The starting design is an antibody Fv that sits on a DUF695 domain-containing protein from Bacteroidota, gripping it through the heavy chain (HC) rather than the light chain (LC). Nothing here has been assayed: structures and binding effects all come from a model.

Target: MNQEKYAVDIDNTTQVYEFVSVGSKGAIQKLVQYTPLDENREFFNLGFGDKDPVSGKLNDLTVTNNGDTQKILATVADTVLHFTARYPDVWVFATGSTPARTRLYRMGITNHLNEIENKFEVLGLTNDGWQSFETGINYEAFLVKRKS

Starting design: VH: EVQLVESGAEVKKPGASVKVSCKASGYSFLLYIIHWVRQAPGQRLEWMGWIYPLTDRTKYSQKFQDRVTITRDTSASTAYMELSSLRSEDTAIYYCARNGPKIKRKGGSESDYNTIYWGQGTLVTVSS VL: QSALTQPASVSGSPGQSITISCTGTSSDVGNLKYVSWFQQHPGKAPKLMLYDVSKRASGVSSRFSGSKSGNTASLTISGLQAEDEADYYCSSFDSNNEWVFGGGTKLTVL

Structure prediction before any mutation:
Amino acid sequence: MNQEKYAVDIDNTTQVYEFVSVGSKGAIQKLVQYTPLDENREFFNLGFGDKDPVSGKLNDLTVTNNGDTQKILATVADTVLHFTARYPDVWVFATGSTPARTRLYRMGITNHLNEIENKFEVLGLTNDGWQSFETGINYEAFLVKRKS
Amino acid sequence: EVQLVESGAEVKKPGASVKVSCKASGYSFLLYIIHWVRQAPGQRLEWMGWIYPLTDRTKYSQKFQDRVTITRDTSASTAYMELSSLRSEDTAIYYCARNGPKIKRKGGSESDYNTIYWGQGTLVTVSS
Amino acid sequence: QSALTQPASVSGSPGQSITISCTGTSSDVGNLKYVSWFQQHPGKAPKLMLYDVSKRASGVSSRFSGSKSGNTASLTISGLQAEDEADYYCSSFDSNNEWVFGGGTKLTVL
Repeated sequence: MNQEKYAVDIDNTTQVYEFVSVGSKGAIQKLVQYTPLDENREFFNLGFGDKDPVSGKLNDLTVTNNGDTQKILATVADTVLHFTARYPDVWVFATGSTPARTRLYRMGITNHLNEIENKFEVLGLTNDGWQSFETGINYEAFLVKRKS
Repeated sequence: EVQLVESGAEVKKPGASVKVSCKASGYSFLLYIIHWVRQAPGQRLEWMGWIYPLTDRTKYSQKFQDRVTITRDTSASTAYMELSSLRSEDTAIYYCARNGPKIKRKGGSESDYNTIYWGQGTLVTVSS
Repeated sequence: QSALTQPASVSGSPGQSITISCTGTSSDVGNLKYVSWFQQHPGKAPKLMLYDVSKRASGVSSRFSGSKSGNTASLTISGLQAEDEADYYCSSFDSNNEWVFGGGTKLTVL
């Protein structure tokens, strides 16, 4: 009962995850980064994108379609499980750098919603504030936290 | 244990600006809206605006939108209200308040409303 | 912003009950979303008494109750006591989700 996903390399802080997307455009290095948003480390930003081959920095502005969207989303979801297992009381905040990337996050949550909701509270941001995630609604941003 | 602690009283001349701080503790600062509300002597409470600390999104009252700026420092769990081009009629107590985000939860609980907490108030006096 | 209308003052004797009204005077506030009531003693910050029309804040006496009918919300204080003498404000949210306050009601006991 496992979704197909890429193997990830994890840094010493368990906040940086690297993997290689393999598809129609070849091997593309991907990066998932968790950075704190507040002094008490209660909220972390999930950054996701390509690893710049020269600088090593996250590029979340490029849309690269290697034909492996489901495998990538499963991999990113797995990094959320790993990160929140080490930091079980935090909120993970995610927003896309573009509307297209925000829609990608929505699709990932929708595809795995039953599994996610067993362990996590999932919120989506609308013009009227935060609400429990519902399929078929466009959101500006997402928050996830392990249920206690 | 929710606390909102505001900065101390200020005395300003007309035309100056004032920046009031509101330090939050005892709750998840980034998740909840912070409002700014003022009360001139003998007058009613008057809403000035709010901020969502997590997204930095703000909304301002039409009366104040040209002169008020609401910001926050997420690393310090602190919200700020700055009012520029001060006039004598801006003499008032300035309050921050947490009036929680309207979270609509699955499962039939439709409580979009959390309890409300107020800062102690900051007196701003504008005089020549 | 649309106004919420409250009487300027009300009075009652110790032990009596009084009711303070809060009326939305336009379509923007006539639905009275998320009505809250605040007590304010001189020189003090407002204190939450009731939220969501009728729910009492923690530590608030059951002598305080709230209701809503149509475009009017009501705060009822039973068994008046001297310490109830204060200003009382209602609040709601308008159609633009802006926080709106009533003009306040001065309650005098005796």

Numbering runs sequentially along each chain. Binder residues are marked HC or LC, and unmarked residues belong to the target. CDR-H1 lies against L37, D38, E42 and F43, while CDR-H2 covers F93, W130 and L143. CDR-H3 hydrogen-bonds along the strand bearing W130 and S132, and forms salt bridges with E117 and E121.

## Design 1: HC S28H

HC S28H, in CDR-H1, weakens predicted binding. The serine hydrogen-bonds to E42 and rests against F43, whereas the histidine variant has no reliable pose. The ring may be too bulky here.

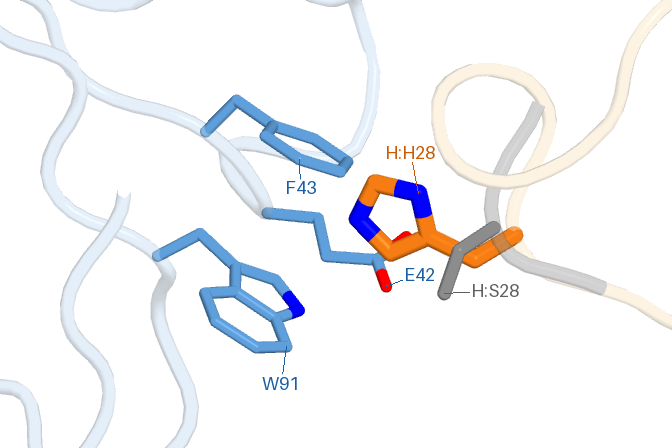
HC S28H overlaid on the earlier pose near E42, F43 and W91, with the old side chain gray, the new one orange and target residues blue. These views use one predicted model apiece and draw its polar contacts as dashes; some don't hold up in repeat predictions, and the text doesn't count them.

## Design 2: HC I103W and R105Y

With HC I103W and R105Y in CDR-H3, predicted binding drops. Tryptophan packs against L123 and W130, which isoleucine only grazes, but neutral tyrosine merely leans on E121, where arginine forms a salt bridge. The binder also shifts, gaining some contacts and losing others, including that of HC L54 with W130. The lost charge pair may matter, though the swaps cannot be separated.

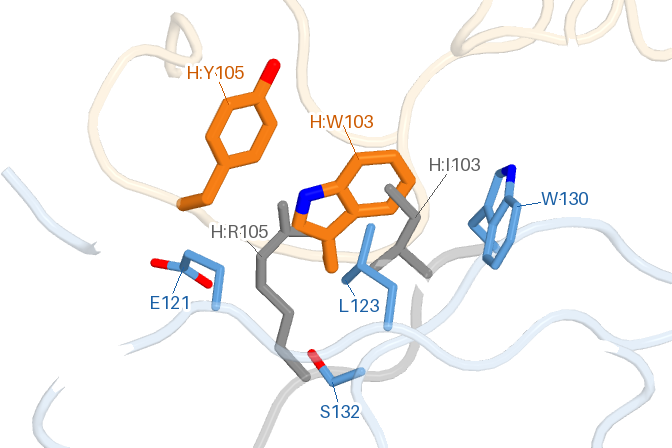
HC I103W and R105Y near E121, L123, W130 and S132, with the old binder overlaid on the new pose.

## Design 3: HC L30W

Between the starting design and its HC L30W variant, the start is predicted to bind better. This CDR-H1 leucine nestles against L37, D38 and F43. With tryptophan, no dependable pose emerges, perhaps because the large, rigid indole does not fit.

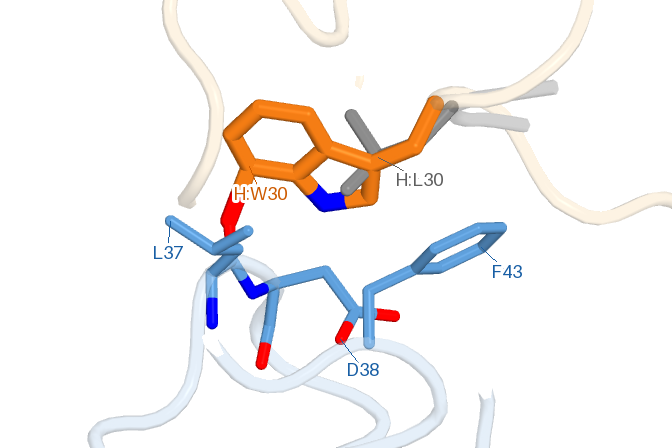
HC L30W beside L37, D38 and F43.

## Design 4: HC K104Y

Compared with the start, HC K104Y shows a loss of computed affinity. The lysine lies against Q131 while its backbone pairs with those of W130 and S132. The tyrosine variant cannot be placed with confidence, so an aromatic ring may disturb that pairing.

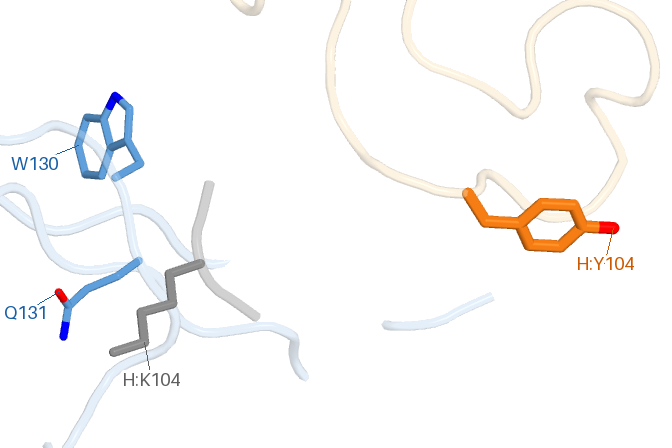
HC K104Y overlaid on the earlier pose near W130 and Q131.

## Design 5: HC L31F

HC L31F, in CDR-H1, greatly strengthens predicted binding. Leucine touches only F43, while phenylalanine reaches L37, F43, F93 and L143, and probably fills this hydrophobic patch more completely. As the pose adjusts, HC L30 leaves F43 and framework residue HC T74 loses its hydrogen bond to the L37 backbone. This becomes the best design so far, and HC F31 is carried forward.

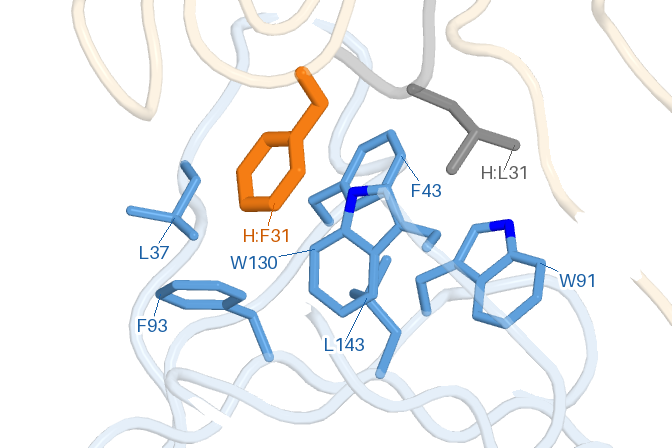
HC L31F among L37, F43, W91, F93, W130 and L143.

## Design 6: HC S28D

Given HC S28D, modelled binding falls sharply. In the best design so far, the serine touches D38 and F43 and has a backbone hydrogen bond with D38. Aspartate leaves the pose uncertain. It is larger, and its negative charge plausibly repels D38 and nearby E42.

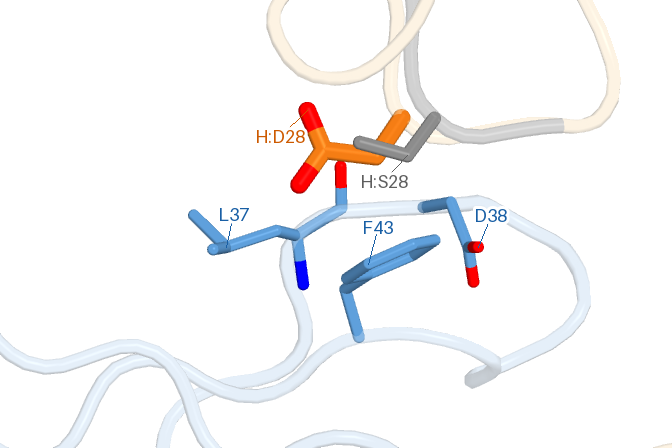
HC S28D overlaid on the earlier pose near L37, D38 and F43.

## Design 7: HC K104R

Of the best design so far and its HC K104R variant, the former is predicted to bind far better. Arginine keeps the charge, but the paired backbones and the Q131 contact give way to a backbone hydrogen bond with S132 alone. The binder shifts, bringing HC Y52 onto L125, HC P101 onto L123 and HC K102 into backbone pairing with S132. This altered alignment, rather than arginine as such, may explain the loss.

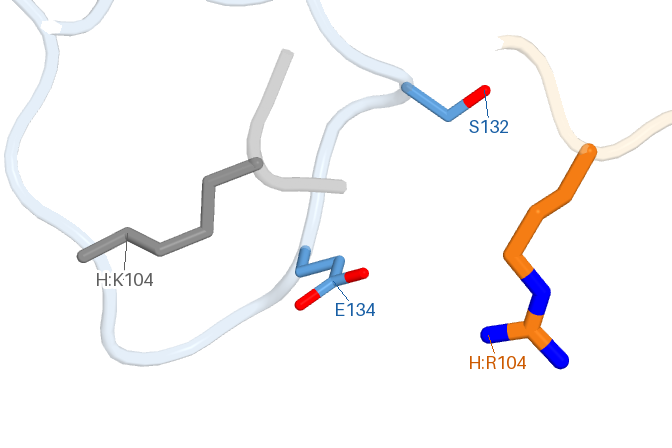
HC K104R near S132 and E134, with the old binder overlaid on the new pose.

## Design 8: HC K104V

Relative to the best design so far, HC K104V shows essentially no change in predicted affinity. Valine, which suits extended strands, gives up the Q131 contact but preserves the backbone bonds to W130 and S132. Those bonds appear to matter more than the charge. Lysine stays for the next design.

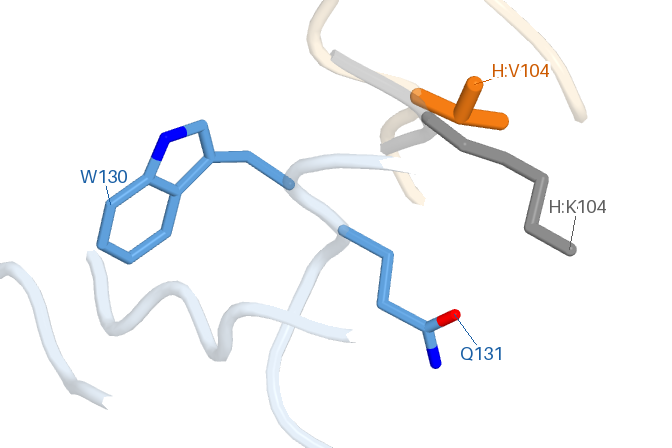
HC K104V beside W130 and Q131.

## Design 9: HC I103L and R105Y

Together, HC I103L and R105Y severely weaken computed binding. Isoleucine now packs against L123 and W130, and arginine both touches E121 and pairs with its charge. The variant has no convincing pose. Leucine branches differently and tyrosine cannot form the salt bridge, so either could contribute.

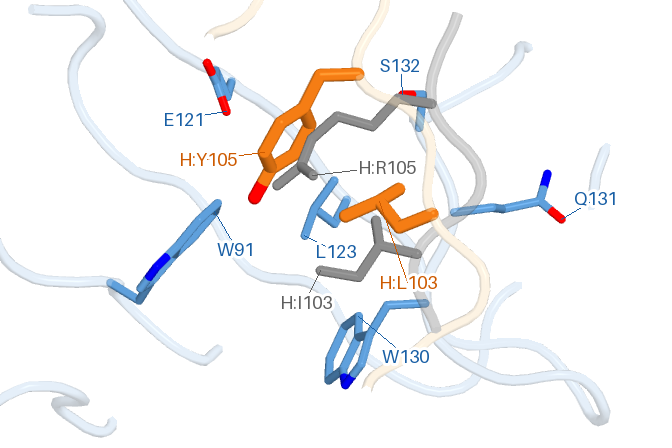
HC I103L and R105Y near E121, L123, W130 and S132.

## Design 10: HC R105L

With HC R105L alone, predicted binding drops steeply. Leucine offers no positive charge to E121, and the model cannot settle on a pose. This single swap suggests that the salt bridge is an anchor, consistent with both designs that put tyrosine here.

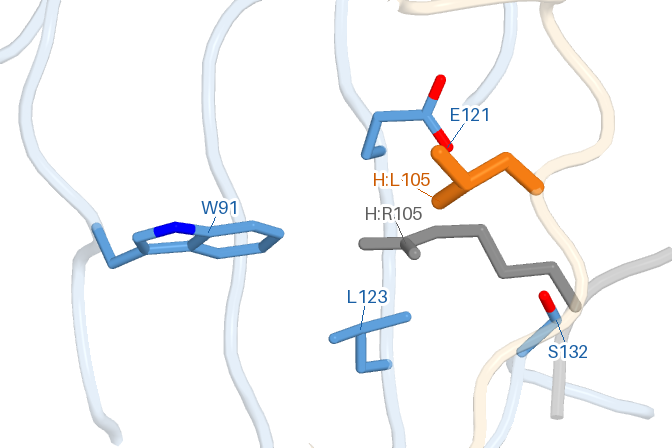
HC R105L near W91, E121, L123 and S132.

## Design 11: HC G26Y and S28M

Between the best design so far and a variant with HC G26Y and S28M, the model strongly favors the former. In CDR-H1, glycine brushes N40, but tyrosine finds no lasting partner. Methionine lies against E42 and F43, without serine's contacts to D38. HC F31 also loses touch with L37 and F93, suggesting that the added bulk lifts the loop from the hydrophobic patch.

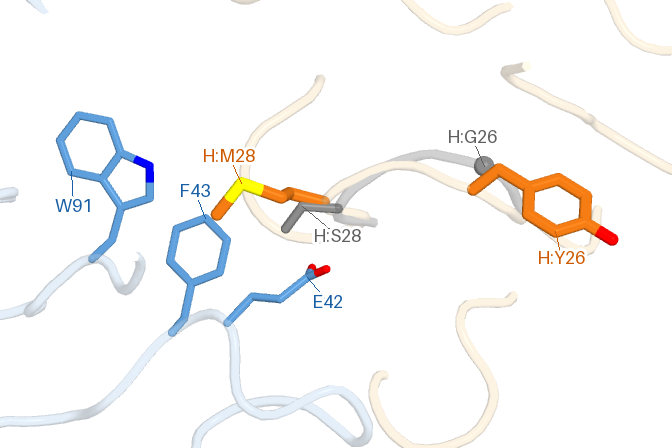
HC G26Y and S28M near E42, F43 and W91, with the old binder overlaid on the new pose.

## Design 12: LC N97D

Against the best design so far, LC N97D shows a gain in predicted affinity. The swap adds a negative charge to CDR-L3, but neither residue touches the target consistently, so contacts do not explain the result. LC D97 is carried forward alongside HC F31.

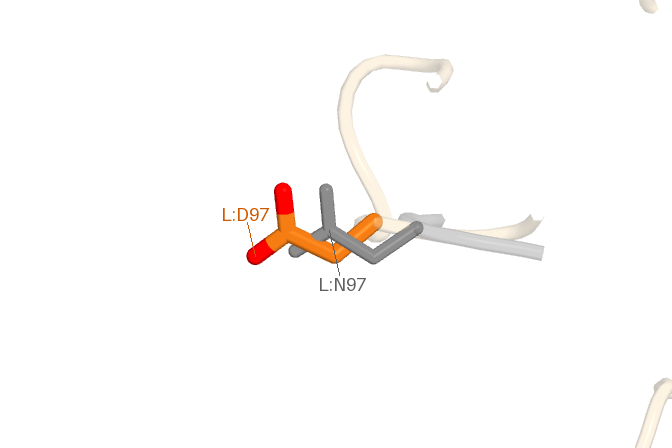
LC N97D, with no target residue close enough to be drawn.

## Design 13: HC S28A and K104R

Combined, HC S28A and K104R strengthen modelled binding. Serine at this stage hydrogen-bonds to D38 and E42, whereas alanine simply packs against D38 and F43. A backbone hydrogen bond with N40 passes from HC Y27 to HC G26, and HC Y32 loses its bond to E42.

Unlike in design 7, arginine retains lysine's backbone pairing with W130 and S132 and its contact with Q131. Its effect seems to depend on the rest of the binder, and neither swap can take the credit alone. Both are carried forward.

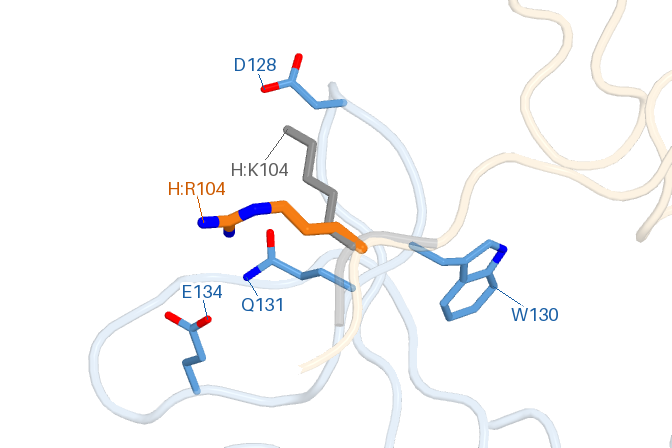
HC K104R near D128, W130, Q131 and E134.

## Design 14: HC L54K and I103R

Given HC L54K and I103R, predicted binding falls a long way. The CDR-H2 leucine covers F93 and W130, and the CDR-H3 isoleucine covers L123 and W130. With both replaced, no reliable pose remains. Burying charges against these nonpolar groups is probably costly, though each swap's share is unknown.

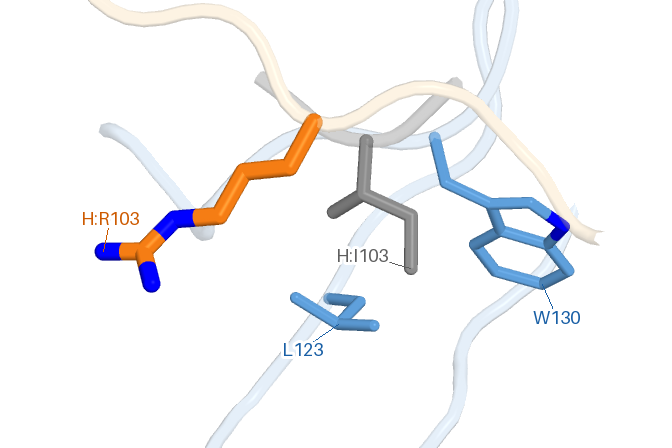
HC I103R overlaid on the earlier pose near L123 and W130.

## What the target wants

The best overall is design 13, carrying HC S28A, L31F and K104R with LC N97D. It is predicted to bind far better than the start, with a confidently modelled interface.

Final design: VH: EVQLVESGAEVKKPGASVKVSCKASGYAFLFYIIHWVRQAPGQRLEWMGWIYPLTDRTKYSQKFQDRVTITRDTSASTAYMELSSLRSEDTAIYYCARNGPKIRRKGGSESDYNTIYWGQGTLVTVSS VL: QSALTQPASVSGSPGQSITISCTGTSSDVGNLKYVSWFQQHPGKAPKLMLYDVSKRASGVSSRFSGSKSGNTASLTISGLQAEDEADYYCSSFDSNDEWVFGGGTKLTVL

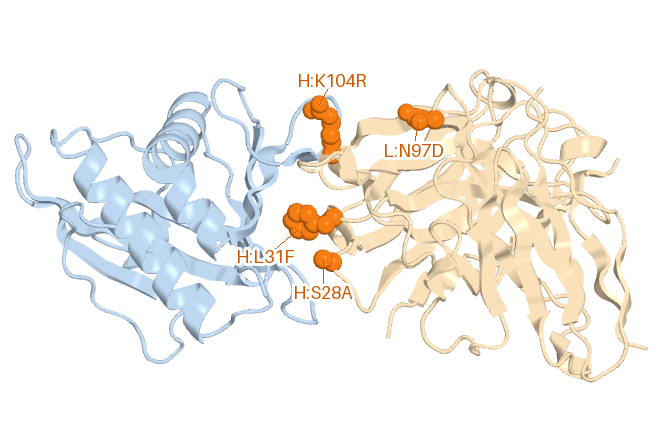
The final complex, with the target pale blue, the binder pale orange and side chains that differ from the start as orange spheres.

The predictions favor phenylalanine at HC 31, against L37, F43, F93 and L143, with HC Y52, L54 and I103 gathered around W130. They favor positive charges facing the glutamates: HC R105 at E121 and the unvaried HC K106 at E117. At HC 104, backbone pairing with W130 and S132 seems to count most, and lysine, valine or, in the right setting, arginine can support it. HC 28 does best with a small, neutral side chain, and LC D97 helps for unclear reasons.

The predictions disfavor bulk or negative charge at HC 28, tryptophan at HC 30, tyrosine at HC 104, a neutral residue at HC 105, and positive charges placed together at HC 54 and 103.